# A nanobody against a helical face of a bacterial isomerase

The starting design was a 112-residue nanobody, modelled against a helical surface of (4S)-4-hydroxy-5-phosphonooxypentane-2,3-dione isomerase from Pseudomonadota.

Target: MEVTLVEINVKPDCIDAFLRVFRENHLGAVQEPGNMRFDVLQDSKIPTRFFIYEAYADEAAVLAHKKTPHYLACVDALEALMSEPRKKTVFNGIFP

Starting nanobody: EVQLVESGGGLVQAGGSLRLSCVASGIISNRKFQAWYRQPPGNERDWVATIVDDLAIYADSVKGRFTVSRDNAKNTLYLQMNSLEPEDTATYYCWDLRDKIWGQGTLVTVSS

Folding the sequences together gives this model.
Amino acid sequence: MEVTLVEINVKPDCIDAFLRVFRENHLGAVQEPGNMRFDVLQDSKIPTRFFIYEAYADEAAVLAHKKTPHYLACVDALEALMSEPRKKTVFNGIFP
Amino acid sequence: EVQLVESGGGLVQAGGSLRLSCVASGIISNRKFQAWYRQPPGNERDWVATIVDDLAIYADSVKGRFTVSRDNAKNTLYLQMNSLEPEDTATYYCWDLRDKIWGQGTLVTVSS
């Protein structure tokens, strides 16, 4: 199981746009055969800071996700919304 | 089967304006997530703008000059292009996430 935590910091006036874009990516991602989790999380104290908690069955499932229309369209639009580059940390799922 | 057809391209002088249209035909679904892309001659397709519901998001290179809008009654996506520059010369494509389809493109040429 491949687990990724993605930190996304959004420009202050782009929160609503981010949520609408990621809702479409989330809806697509949770229907992928290899997806096990795709949580979009907002920091409770910092409204512009988000974390995406993702879990996929294996590396092949992660690569398949990155080829999907909903991922590609999301990444394109997301670049205009971020205040800084995304931060990714990759984990092995031990007790998911 | 859904098809997307772009129109409104042509030759325009720098500083001019054009309005592109993208008409969807066939079985109509909810068109919540649509986008404009462009392909300059000899280059890869670049993202231009996305519309999600009623919210438009723009690439930095076009922000303030281009406006995306949609007329759901006509199944038409629009791109209003103002203050055009030679660098805006490209074939413009519309794209729809729900049906995962591209249009055939419309050529925009901006002369100096």

Residues are numbered sequentially along each chain, without an antibody numbering scheme. Every structure and outcome here came from computation, and none was measured in an assay.

The nanobody lay across two helical stretches of the target. Its CDR2 gathered around target R20, with D53 and D54 forming salt bridges and V52 and L55 packing against the side chain. L55 also reached target A17, and I57 met target L81. From CDR1, F33 bridged the two stretches at target V21, E24 and A73. In CDR3, W95, L97 and K100 covered target P69. The framework contributed too: Y37 hydrogen-bonded to target D76, and W47 lay over target D76, A77 and A80.

Each mutant was built on the best design so far, the working design, and compared with it. Mutations always refer to the nanobody and came in pairs, so their individual effects could not be separated.

## The central aromatic and the residues around target R20

With F33→N and L55→F in place, predicted binding fell sharply. No reliable pose emerged, so the new contacts were unknown. Asparagine probably could not replace the ring spanning target V21, E24 and A73, while phenylalanine may have been too bulky beside target A17 and R20. The starting design was kept.

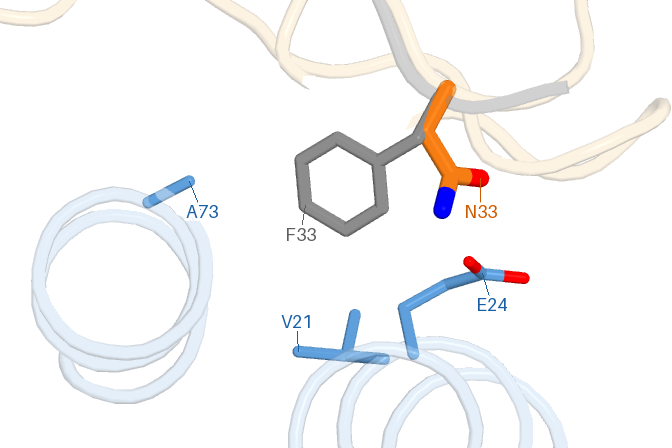
F33→N overlaid on the earlier pose near target V21, E24 and A73, with the old side chain gray, the new one orange and target residues blue. Only one of the repeated predictions is pictured each time, with dashes for its possible hydrogen bonds; a bond that most other predictions lack is treated as absent in the text.

The mutant bearing V52→I and K100→Q was predicted to stick better than the starting design. V52 had touched only target R20, whereas isoleucine, one carbon larger, also reached target V21. Q100 shed the lysine's charge and still rested on target P69. The added hydrophobic contact was a plausible source of the gain, though either mutation could have contributed. Both were carried forward. In this new working design, I57 also touched target A17, and F33 no longer met target V21.

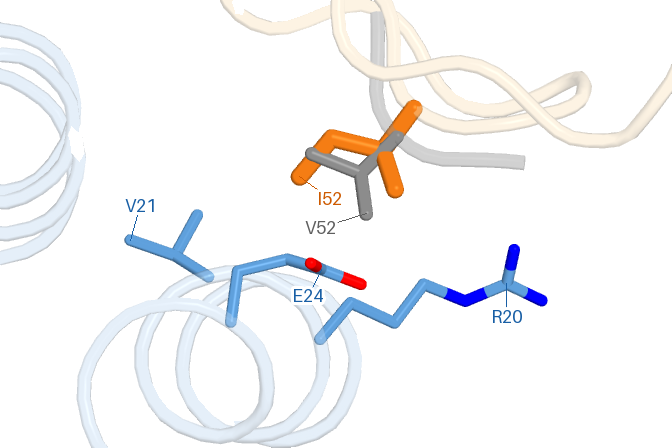
V52→I beside target R20, V21 and E24.

What D54→E and L97→I did to modelled binding was weaken it. The longer acid at 54 preserved the salt bridge to target R20. In CDR3, however, L97 had covered both target P69 and H70, and isoleucine retained only H70. Moving the branch nearer the backbone may have cost the fit against the proline, although glutamate's extra flexibility could also have mattered. Neither mutation was kept.

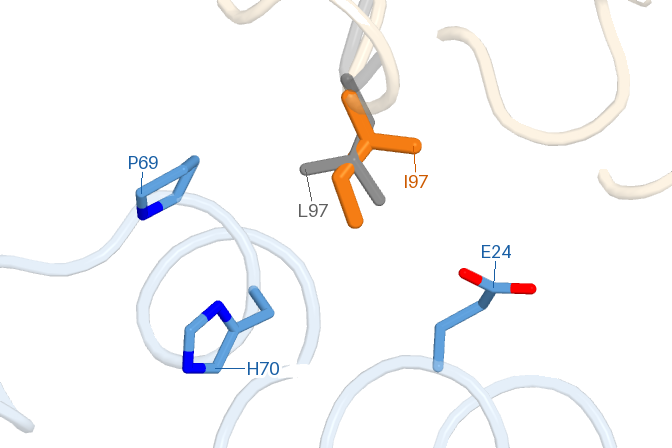
L97→I near target E24, P69 and H70.

## CDR2 along target A17, A77 and L81

T50→I with I57→V seemed to diminish predicted affinity greatly. The model could not place this mutant with confidence. T50 had only grazed target A77, while I57 had lain between target A17 and L81. Shortening 57 may have loosened that hydrophobic bridge, and isoleucine at 50 gave up a hydroxyl while adding bulk. The working design stood.

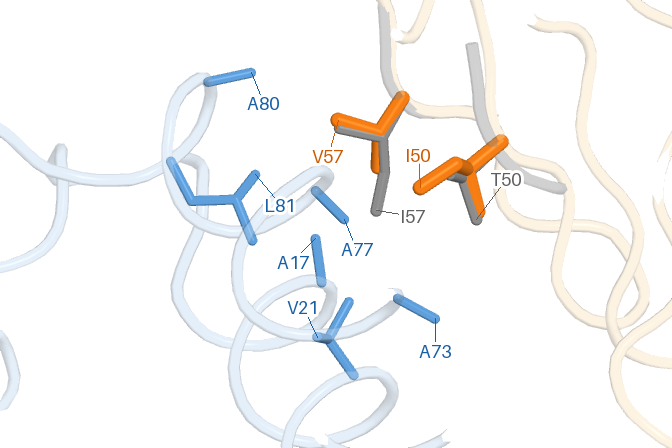
I57→V and T50→I overlaid on the earlier pose, with target A17, V21, A73, A77, A80 and L81.

With R31→L and L55→P, computed binding dropped steeply. There was no dependable complex to inspect, and the pair was discarded. R31, in CDR1, had made no persistent contact with the target, but L55 had packed against target A17 and R20. Proline removes a backbone NH and restricts the chain, so it may have distorted the CDR2 turn carrying the acidic residues.

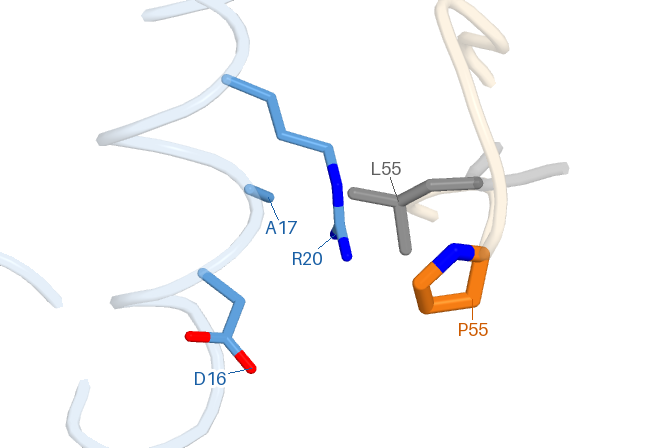
L55→P beside target D16, A17 and R20.

The mutant carrying I57→D and Q100→L was expected to hold the target far less well than the working design. Its pose was unresolved. Aspartate put a charge where isoleucine had met target A17 and L81, neither of which can compensate a buried carboxylate. That looked a likelier problem than leucine replacing the glutamine on target P69, but both were dropped.

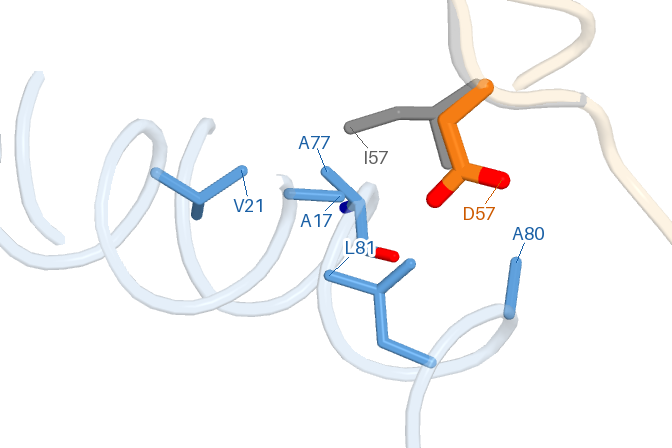
I57→D overlaid on the earlier pose among target A17, V21, A77, A80 and L81.

## The CDR2 and CDR3 sides of the footprint

The effect of I52→Q and L97→T on predicted binding was to weaken it severely. No convincing pose remained. Both mutations made a hydrophobic contact more polar: I52 had packed against target R20 and V21, and L97 against target P69 and H70. Loosening both loops at once may have been too much, and the mutant was set aside.

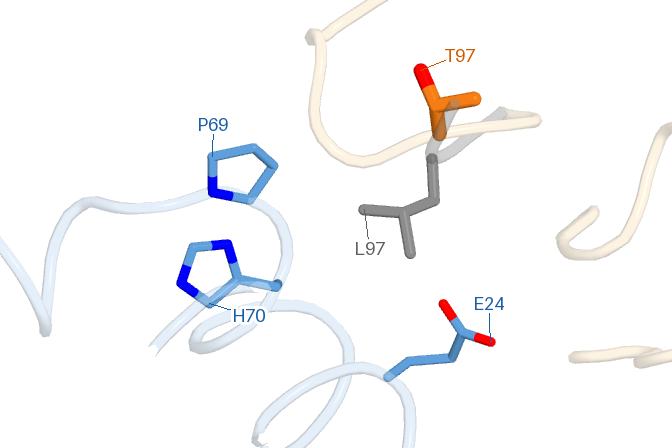
L97→T overlaid on the earlier pose near target E24, P69 and H70.

D53→L together with L55→F appeared to cut modelled affinity heavily. The binding mode became uncertain. Leucine could not form the salt bridge that D53 had made to target R20, and a ring at 55 might have crowded target A17 and R20. Phenylalanine had now appeared at 55 in two poor mutants, each with another plausible cause. The working design was unchanged.

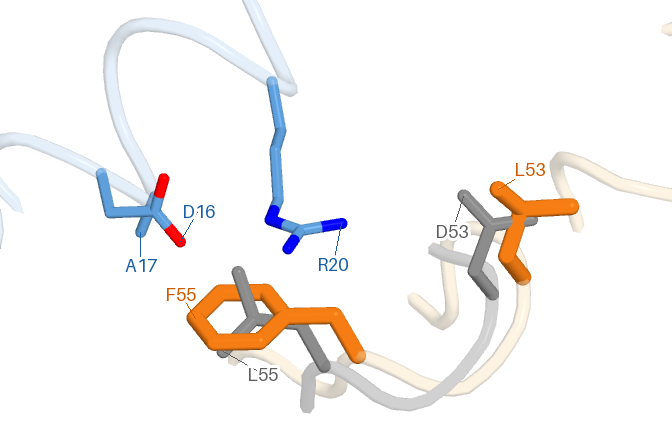
L55→F and D53→L beside target D16, A17 and R20.

## CDR1 and its neighbours in CDR2

With F33→Y and L55→D in place, predicted binding fell a long way. This mutant also lacked a trustworthy pose and was not kept. Tyrosine preserved the ring that had lain against target E24 and A73, but added a hydroxyl that would need a partner if buried. Aspartate at 55 might have seemed a match for target R20, yet it removed the nonpolar surface facing target A17 and brought more negative charge near nanobody D53 and D54 and target D16.

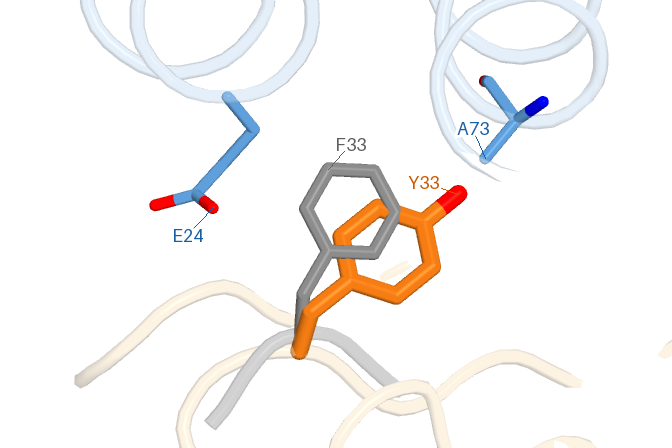
F33→Y overlaid on the earlier pose beside target E24 and A73.

The nanobody bearing R31→S and T50→V was predicted to stick much worse than the working design. Locally, little changed: serine, like arginine, made no lasting target contact, and valine brushed target A77 as threonine had. Elsewhere, framework Y37 lost its packing against target D76. These contacts did not readily explain so large a drop. The threonine hydroxyl may have supported the nanobody's own structure, and both original residues stayed.

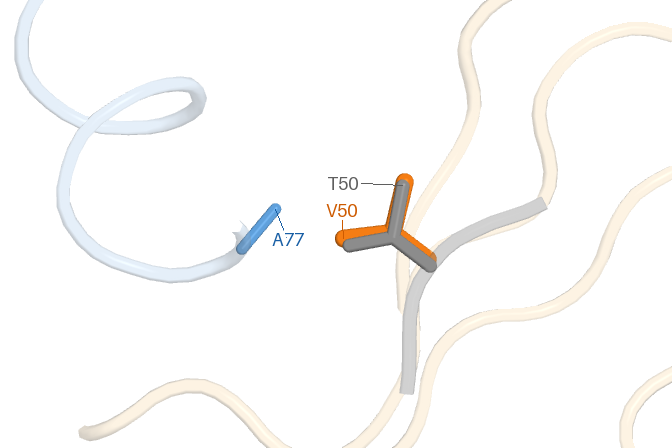
T50→V beside target A77.

What F33→W and L55→V did to computed binding was strengthen it. F33 had touched target E24 and A73. The larger indole kept both, recovered target V21 and reached target C74, which suggested that it filled the space between the helices more completely. Valine maintained leucine's packing on target A17 and R20 with a smaller side chain. The tryptophan offered the more obvious explanation, but was never tested alone.

Both mutations entered the working design. In its model, nanobody K32 formed a salt bridge with target E24, D54 only skimmed target R20, and L97 touched target P69 without H70.

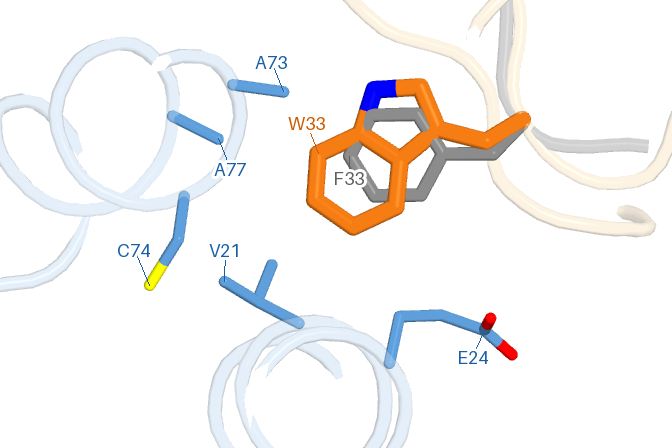
F33→W among target V21, E24, A73, C74 and A77.

## The loops around the tryptophan

I52→S with L97→M seemed to diminish predicted affinity drastically. The model found no assured placement. Serine was probably too small and polar to cover target R20 and V21 as isoleucine had. Methionine kept position 97 hydrophobic, but traded leucine's compact shape on target P69 for a flexible chain. Neither was retained.

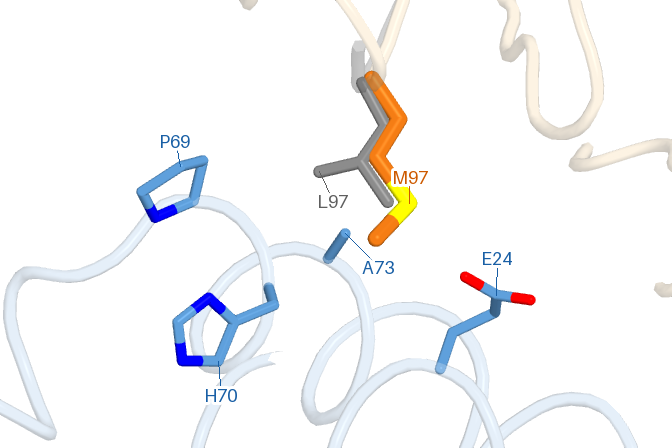
L97→M overlaid on the earlier pose near target E24, P69, H70 and A73.

With T50→L and D54→S, modelled binding declined steeply. Leucine packed against target A77 and A80, where threonine had hardly reached A77, and serine lost the aspartate's marginal contact with target R20. The whole pose shifted, separating nanobody K32 from target E24 and W33 from target C74. The larger residue at 50 may have gained local contact by displacing the nanobody from a better fit. The pair was rejected.

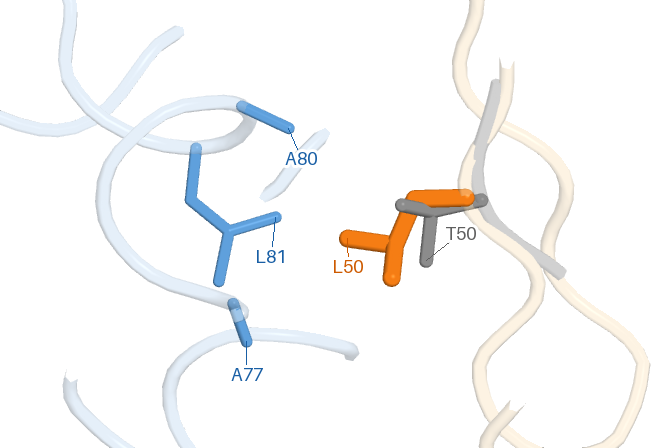
T50→L near target A77, A80 and L81, with the earlier nanobody overlaid on the new pose.

The mutant with D53→M and I57→P was expected to bind far more weakly than the working design. It yielded no credible pose and went no further. Methionine removed the charge pairing with target R20. Proline replaced the side chain spanning target A17 and L81, and could also have disrupted the strand leaving CDR2.

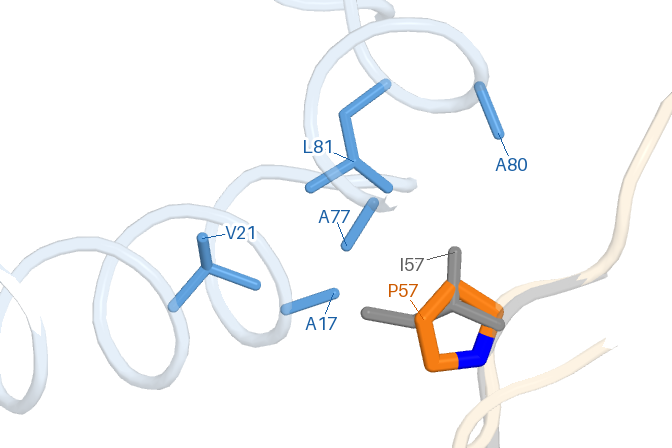
I57→P overlaid on the earlier pose among target A17, V21, A77, A80 and L81.

What V55→I and L97→T did to predicted binding was reduce it greatly. Each new residue actually gained a neighbour: isoleucine added target D16 to A17 and R20, and threonine added target A73 to P69. However, nanobody I52 lost target V21, and W95 lost target A73. The new contacts apparently came at the expense of more useful hydrophobic packing, and the working design was retained.

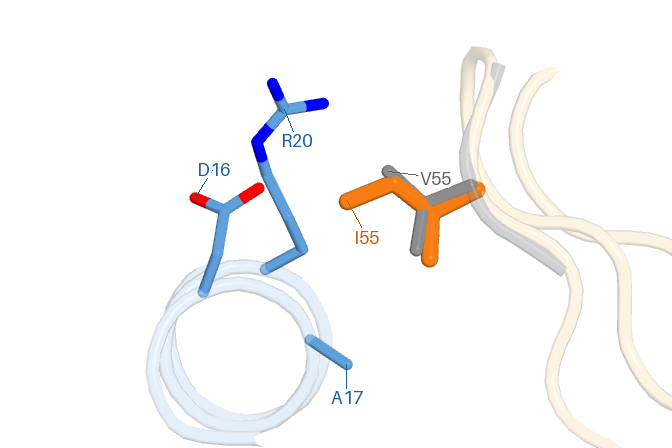
V55→I beside target D16, A17 and R20.

I52→F with V55→G appeared to lower computed affinity by a wide margin. Phenylalanine met target R20 and V21 as isoleucine had, but glycine gave up the packing on target A17 and R20. Although nanobody W33 and I57 gained target A77, two salt bridges broke: nanobody K32 to target E24, and nanobody D53 to target R20. A bulkier 52 and a more flexible turn may have reseated the loops. These mutations were dropped as well.

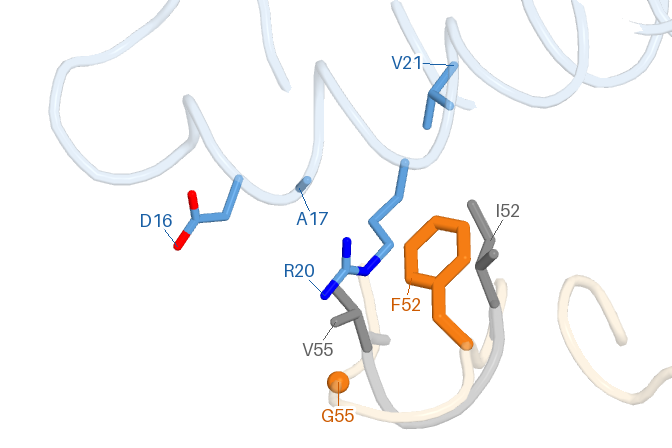
I52→F and V55→G beside target D16, A17, R20 and V21.

## The interface as a whole

The best design overall carried F33→W, V52→I, L55→V and K100→Q. It had a confidently modelled interface and was predicted to bind far better than the start.

Final nanobody: EVQLVESGGGLVQAGGSLRLSCVASGIISNRKWQAWYRQPPGNERDWVATIIDDVAIYADSVKGRFTVSRDNAKNTLYLQMNSLEPEDTATYYCWDLRDQIWGQGTLVTVSS

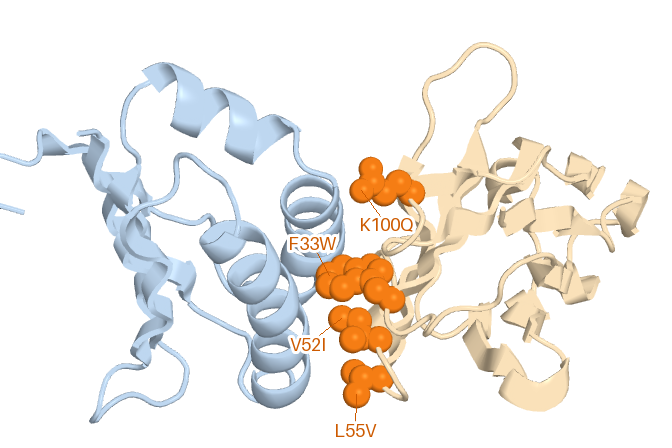
The final complex, with the target pale blue, the nanobody pale orange and side chains that differ from the start as orange spheres.

The predictions favored a hydrophobic centre with salt bridges at its rim. On the nanobody, that meant tryptophan at 33 between the target's helices, isoleucine at 52 on target R20 and V21, a compact aliphatic residue such as valine at 55 on target A17, and isoleucine at 57 spanning target A17 and L81. Leucine at 97 and glutamine at 100 covered target P69. At the rim, nanobody D53 paired with target R20, and K32 with target E24. Nanobody Y37, W47 and W95, which were never varied, supplied aromatic contacts along target A73 to A80.

The predictions disfavored mutants with polar residues at 52 or 97, aspartate or proline at 55 or 57, no acid at 53, or a hydrophobic replacement for T50, though each was seen only alongside a second mutation. Extra contact appeared to help when it filled out the hydrophobic centre, and was no advantage when it came with the loss of established packing or salt bridges.